# Reading a nanobody interface with a DUF5675 protein

The target is a DUF5675 domain-containing protein from Gammaproteobacteria, and the sequence may cover just one domain. The binding site lies mostly on beta strands, with a short loop alongside. All structures and outcomes here come from computation, and none has been measured.

Target sequence: MRKVVLQRFESSDFGTLGHVFIDGKLFCLSMEPPERNNKTNQSCIPAGQYRCIWHRSPRYGWVYLVTGVPGRGHILIHPGNLGGDTFKGLKTHTKGCLLLGRRSGWLGKQRAVLISRPTVKKFYQAMGRKGFMLDIQGDLLCGN

Starting nanobody: EVQLVESGGGLVQAGGSLRLSCVASGITVRTSALAWYRQPPGNERDWVATIYRRITFYADSVKGRFTVSRDNAKNTLYLQMNSLEPEDTATYYCWDFYSDIWGQGTLVTVSS

Here is the predicted structure of the unmutated complex.
Amino acid sequence: MRKVVLQRFESSDFGTLGHVFIDGKLFCLSMEPPERNNKTNQSCIPAGQYRCIWHRSPRYGWVYLVTGVPGRGHILIHPGNLGGDTFKGLKTHTKGCLLLGRRSGWLGKQRAVLISRPTVKKFYQAMGRKGFMLDIQGDLLCGN
Amino acid sequence: EVQLVESGGGLVQAGGSLRLSCVASGITVRTSALAWYRQPPGNERDWVATIYRRITFYADSVKGRFTVSRDNAKNTLYLQMNSLEPEDTATYYCWDFYSDIWGQGTLVTVSS
């Protein structure tokens, strides 16, 4: 089973950015909502290990599902750019799902991941539509 | 403009050691996500090692023998290669994730 590490490195009201490594090889960037104690529809999911499975979403078609998230369902890996705090009037493309992109940047005044749809497509291809283990590491400021 | 220049390759006997350098300009090595790859003769480019801040990863074939590191003052990435084997013969490249720029490579030949 392949191993994916998501190392979070930046978090703010605009969301949580991470680096995604596949078997130690740096592959892409990620966007999640801000840290809000795993609160449904507001927060990124807790750091930890999750089994991911190839899954058909009515909204997104075939995507990866992150399973075993405490108190949360339907956490997907799918296209999108923004993870802002909607309680502070910011836009989001995720209420807990993991968004992937090749570059970071800005859409208007909000921090974003860019080139998301092609990046997610390449991620699905790299994982071969097979199950994998996702290790989310929440040490955002370590390494300075 | 981003430039990566590898050096330190050469001919070495099996069991020997060699240190490769990758001098960077246009990026800051301290905060960059960088990697070493190698391309054996007649083969595709293989991943060797990744470094991002304090996080390092190694391909299974080089674990325990190779060490990736950097010198922030010299803006230089290193690959220390110990216990070299003939299978380590390749052109070694450094790569920057953010710019997607490769160096031109440095040849390492390990003789038996």
């Amino acid at each position: 089973m392949r191993k994916v590490v998501l190392q979070r490195f930046e978090s703010s009201d605009f969301g949580t950015l991470g680096h995604v490594f596949i078997d130690g090889k740096l592959f892409c960037l990620s966007m999640e909502p801000p840290e809000r104690n795993n609160k449904t529809n507001q927060s990124c999911i807790p750091a930890g290990q999750y089994r991911c499975i190839w899954h058909r979403s009515p909204r997104y078609g075939w995507v990866y599902l992150v399973t075993g998230v405490p108190g949360r369902g339907h956490i997907l890996i799918h296209p999108g750019n923004l993870g802002g705090d909607t309680f502070k009037g910011l836009k989001t493309h995720t209420k807990g799902c993991l968004l992937l992109g090749r570059r970071s940047g800005w859409l208007g005044k909000q921090r974003a991941v860019l080139i998301s749809r092609p990046t997610v497509k390449k991620f699905y291809q790299a994982m071969g539509r097979k199950g994998f283990m996702l290790d989310i590491q929440g040490d955002l400021l370590c390494g300075n | 403009e981003v430039q990566l220049v590898e050096s330190g390759g050469g001919l070495v006997q099996a069991g020997g050691s060699l240190r490769l350098s990758c001098v960077a300009s246009g990026i800051t090595v301290r905060t960059s996500a960088l990697a070493w790859y190698r391309q054996p003769p007649g083969n595709e480019r293989d991943w060797v090692a990744t470094i991002y801040r304090r996080i390092t990863f190694y391909a299974d074939s080089v674990k325990g023998r190779f060490t990736v590191s950097r010198d922030n003052a010299k803006n230089t990435l290193y690959l220390q290669m110990n216990s070299l084997e003939p299978e380590d013969t390749a052109t070694y490249y450094c790569w920057d994730f953010y710019s997607d720029i490769w160096g031109q490579g440095t040849l390492v030949t390990v003789s038996s």

Numbering runs sequentially along each chain, without an antibody scheme. In the starting model, binder framework residues Y37 and W47 lie near target K25, CDR2 spreads over target Q7, H19, F21 and G24, and CDR3 reaches target H19, L26 to L29 and R102. Each mutant is made from and compared with the template, the best design so far.

## Y to Q at position 52, F to K at 97, Y to E at 98

Do these changes help or hurt? They hurt predicted binding badly.

In the template, binder Y52 and Y98 meet target H19, while binder F97 nestles against target L26, F27, C28, L29 and R102. The mutant cannot be placed reliably. Trading these rings for polar or charged groups probably suits this greasy patch poorly, but no single change can be blamed.

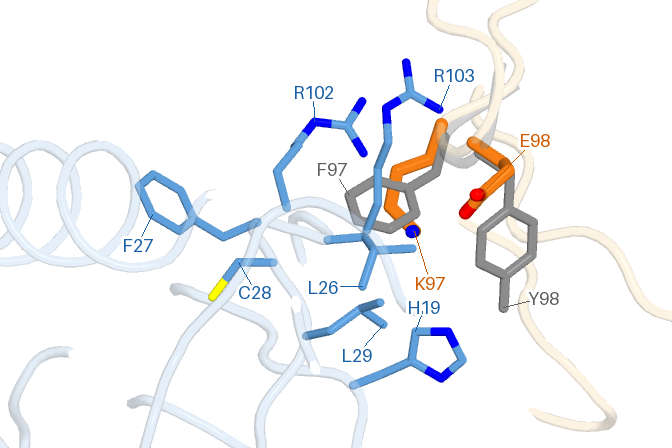
F97K and Y98E overlaid on the earlier pose near target H19, L26 to L29, R102 and R103, with old side chains gray, new ones orange and target residues blue. Throughout, dashed lines are the polar contacts of just the one model drawn; the text goes by what most predictions agree on, which may be fewer bonds.

## F to G at position 57

Suppose F becomes G here: what happens to binding? Predicted binding increases.

Binder F57 in CDR2 rests on target F21 and G24, whereas glycine only grazes G24. Binder Y52 gains a hydrogen bond to target H19 and contacts with F21 and L140, though binder Y37 leaves target K25. Removing one ring may let the other settle. G57 is carried forward.

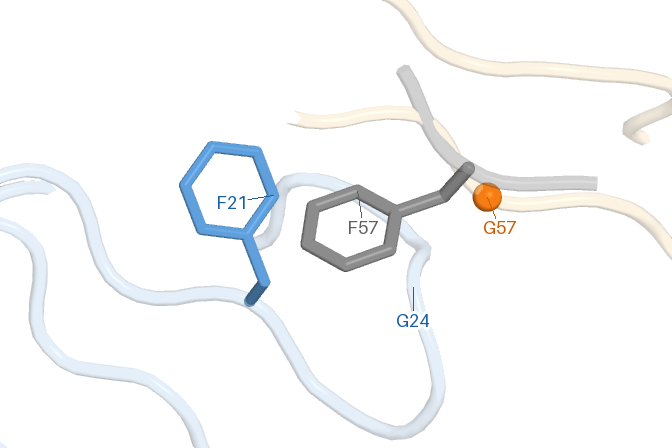
F57G beside target F21 and G24.

## Y to V at position 52

Does this mutant gain or lose affinity? It gains predicted affinity.

Valine keeps tyrosine's contacts with target H19 and F21, giving up the hydrogen bond and the reach to L140. Binder R53 shifts from target L140 to F9, and binder T50 loosens its hold on target F21 and G24. A compact hydrophobic group seems sufficient, although the contacts do not explain the gain. V52 joins the template.

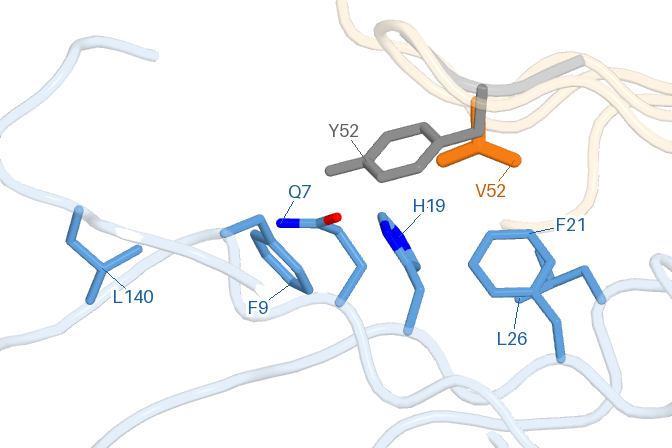
Y52V among target Q7, F9, H19, F21, L26 and L140.

## G to F at position 57

Does restoring phenylalanine bring stronger binding than the template's? No, predicted binding is about the same.

The ring covers target V5, F21 and G24, and binder T50 regains its contact with F21 and its hydrogen bond to the G24 backbone. The added contact brings no clear benefit, and glycine's earlier advantage may have depended on Y52. The template keeps G57.

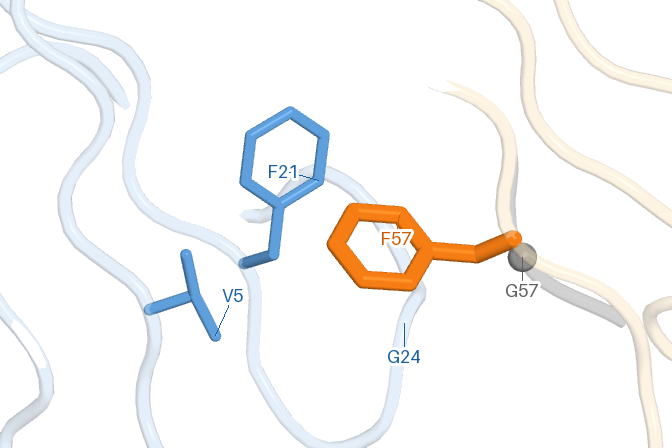
G57F beside target V5, F21 and G24.

## R to H at position 54

Does this change help or hurt? Neither, by prediction.

Binder R54 in CDR2 only brushes target N144, while histidine leans on target Q7. The position seems peripheral, and R54 stays.

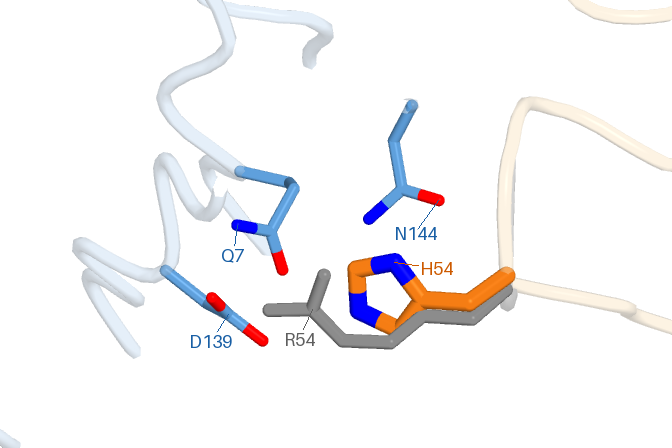
R54H near target Q7, D139 and N144.

## F to R at position 97

If arginine goes in here, what happens to binding? Predicted binding drops sharply.

Binder F97 fits against target L26, C28, L29 and R102, and its backbone hydrogen-bonds to R102. With arginine, no dependable pose emerges. A positive charge is probably unwelcome among hydrophobic side chains and beside another arginine. F97 stays.

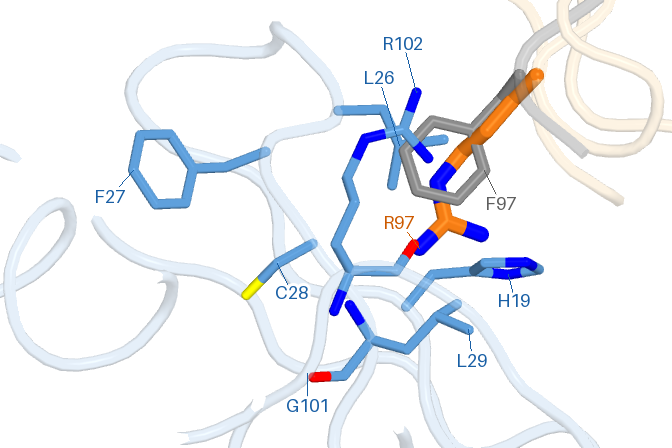
F97R overlaid on the earlier pose near target H19, L26 to L29, G101 and R102.

## Y to N at position 98

Is affinity gained or lost with asparagine? Much of the predicted affinity is lost.

Binder Y98 hydrogen-bonds to target H19, lies against L29 and bonds through its backbone to R103. Asparagine retains only a faint touch on R103. It probably lacks the reach and flat surface to span this site, and Y98 stays.

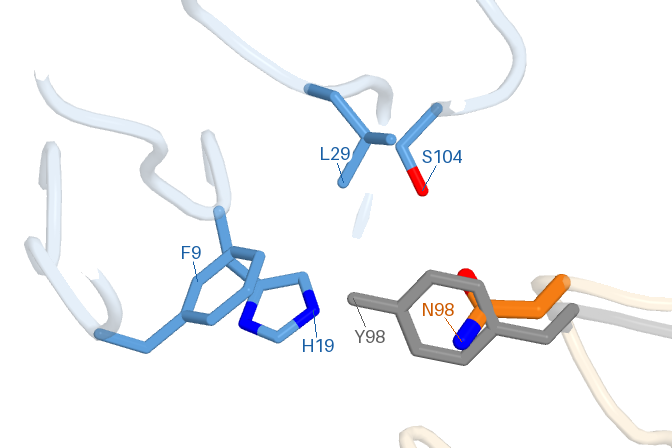
Y98N near target F9, H19, L29 and S104.

## R to K at position 30, T to R at 50, F to Y at 97

Does this set bind more strongly than the template? No, predicted binding is far weaker.

In the template, binder R30 in CDR1 has no lasting target contact, T50 skims target F21 and G24 to L26, and F97 fills its hydrophobic patch. The mutant's placement is uncertain. Arginine may crowd position 50, or the tyrosine hydroxyl may fit poorly at 97, but their effects cannot be separated. None is kept.

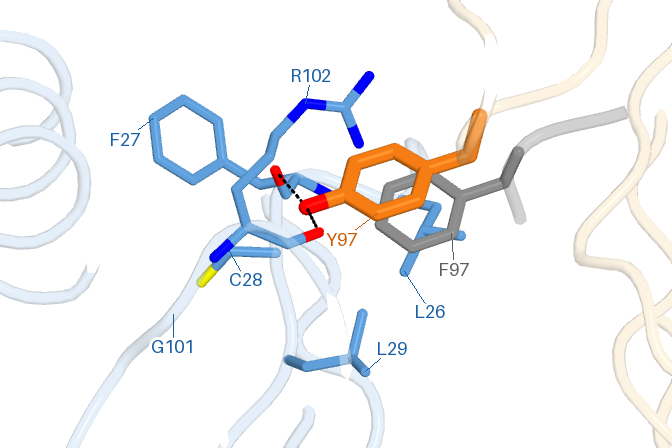
F97Y near target L26 to L29, G101 and R102.

## R to Q at position 30, I to S at 55, Y to D at 98

Do these changes help or hurt? They hurt, with a large predicted loss.

Binder position 30 still makes no stable contact. Serine at 55 barely reaches target Q7 and Q137, where isoleucine lay against Q7 and F21. Aspartate at 98 keeps a hydrogen bond to target H19 but loses L29 and R103. New contacts from binder A33 and T50 do not compensate. Lost hydrophobic surface is a plausible shared cause, and the template stands.

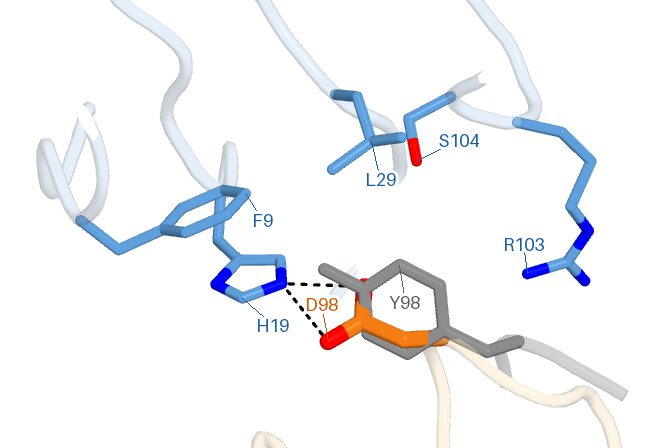
Y98D near target F9, H19, L29, R103 and S104.

## R to S at position 53, F to I at 97, Y to P at 98

What happens to binding when these go in together? Predicted binding decreases.

The nanobody takes a different pose. Binder position 53 leaves target F9 for V5 and hydrogen bonds with D135 and Q137. Binder I97 sits on target H19 and F21, away from the phenylalanine's patch, and P98 only skirts Q7, F9 and H19. The new arrangement apparently cannot replace the CDR3 contacts, and it is dropped.

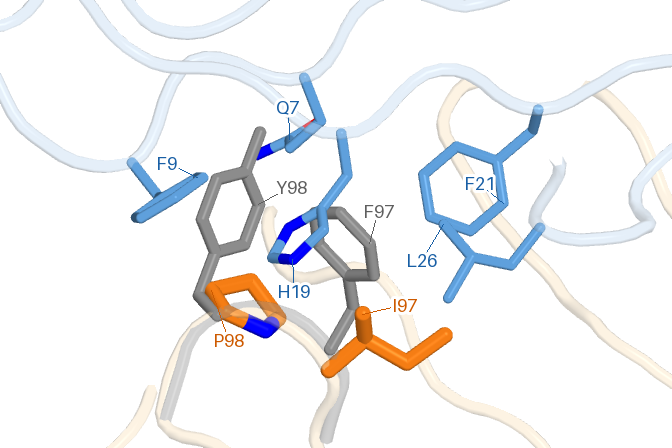
F97I and Y98P, with the old binder overlaid on the new pose, near target Q7, F9, H19, F21 and L26.

## D to G at position 100

Does the glycine mutant gain or lose affinity? Its predicted affinity falls steeply.

Binder D100 in CDR3 forms a salt bridge with target R103, while glycine makes no lasting contact. Losing the charge pair is the likely cause, perhaps along with a floppier loop. D100 stays.

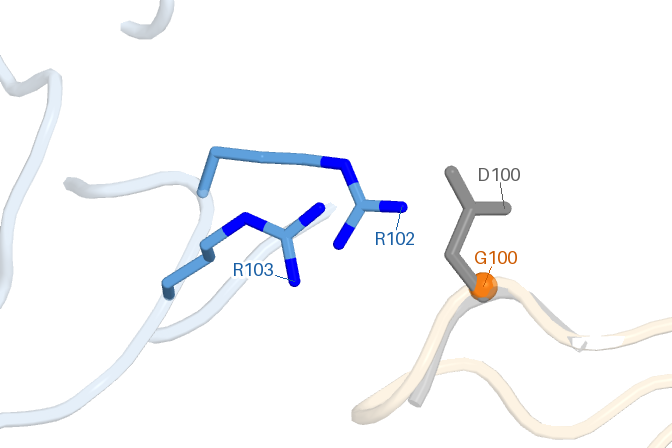
D100G beside target R102 and R103.

## S to A at position 32, T to S at 50, G to Y at 57

Do these changes bring stronger binding than the template's? Yes, stronger binding is predicted.

Binder position 32 has no steady contact either way. S50 hydrogen-bonds to the target G24 backbone, which threonine merely brushed, and Y57 covers target F21 and G24. Binder Y37 returns to target K25, while binder R53 and I55 lose target F9 and F21, respectively. A closer fit around the G24 loop may explain the gain, though no one change can take credit. All three are carried forward.

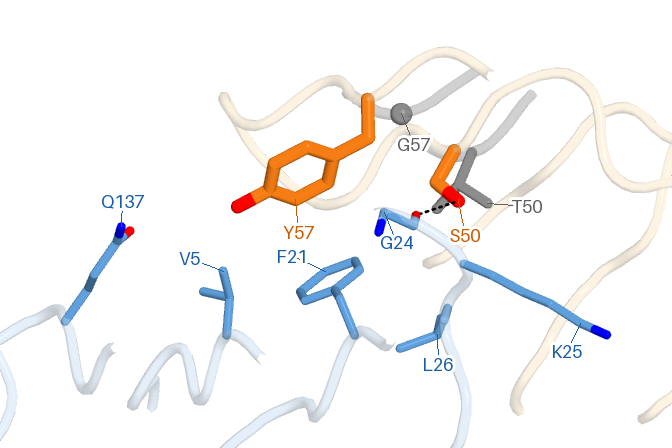
T50S and G57Y near target V5, F21, G24, K25, L26 and Q137.

## F to L at position 97

Does leucine help or hurt? It hurts predicted binding greatly.

Leucine keeps target L26, L29 and the backbone hydrogen bond to R102, but loses the ring's packing against F27, C28 and R102. Binder S50 and Y98 gain some contact, to little effect. Hydrophobicity alone seems insufficient without the ring's size and shape. F97 stays.

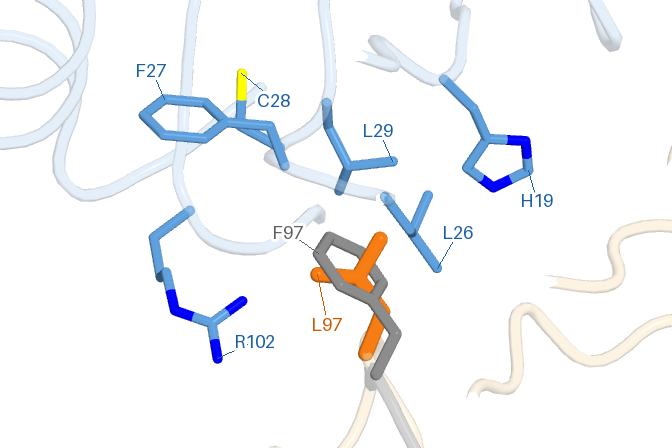
F97L near target H19, L26 to L29 and R102.

## V to Y at position 52

If tyrosine returns here, what happens to binding? Predicted binding decreases sharply.

Binder V52 touches target H19 and F21, but the mutant has no trustworthy pose. Earlier designs accommodate Y52, so the trouble probably depends on its neighbours, now including S50 and Y57. V52 stays.

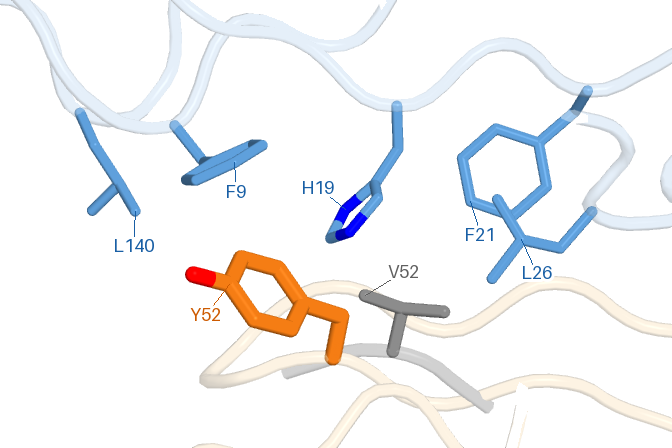
V52Y near target F9, H19, F21, L26 and L140.

## Y to V at position 57

Is affinity gained or lost with valine? Predicted affinity is lost by a wide margin.

Binder Y57 lies over target F21 and G24, and with valine the complex cannot be modelled convincingly. Since glycine serves in earlier templates, a ring is not always needed. Valine's branching may fit badly, or this template may rely on the ring; the contacts cannot say. Y57 stays.

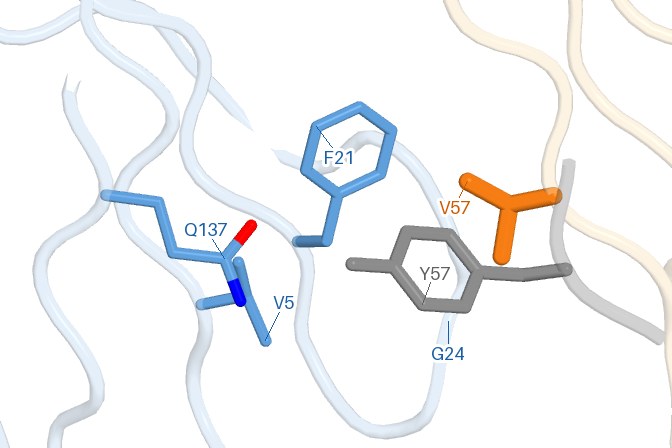
Y57V near target V5, F21, G24 and Q137.

## The resulting design

The best design overall differs from the start by S to A at position 32, T to S at 50, Y to V at 52 and F to Y at 57. Its predicted binding is far better, and its interface is modelled with confidence.

Final nanobody: EVQLVESGGGLVQAGGSLRLSCVASGITVRTAALAWYRQPPGNERDWVASIVRRITYYADSVKGRFTVSRDNAKNTLYLQMNSLEPEDTATYYCWDFYSDIWGQGTLVTVSS

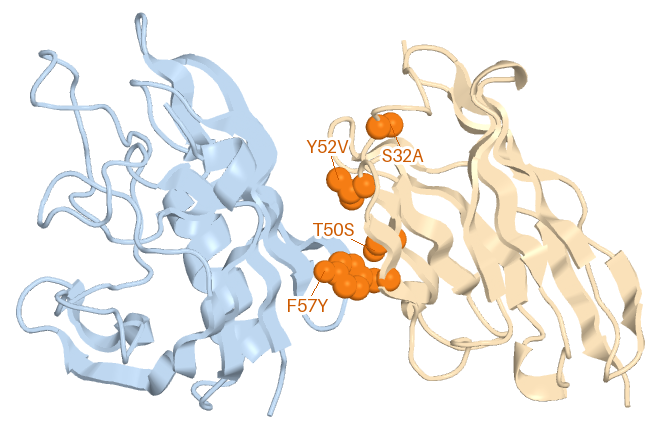
The final complex, with the target pale blue, the binder pale orange and side chains that differ from the start as orange spheres.

## What this target wants

The predictions favor a CDR3 with phenylalanine at 97 against target L26 to L29 and R102, tyrosine at 98 spanning target H19 and L29, and aspartate at 100 paired with a target arginine (R102 in the final model, R103 earlier).

In CDR2, they favor compact valine at 52 against target H19 and F21, with serine at 50 and tyrosine at 57 together at the G24 loop. Binder I55 meets target Q7 and framework Y37 and W47 flank target K25, though none is tested alone. Binder position 54 accepts arginine or histidine.

The predictions argue against arginine or leucine at 97, asparagine at 98 and glycine at 100, and, in the final setting, against tyrosine at 52 or valine at 57. Positions 52 and 57 appear to depend on their neighbours and are best judged together.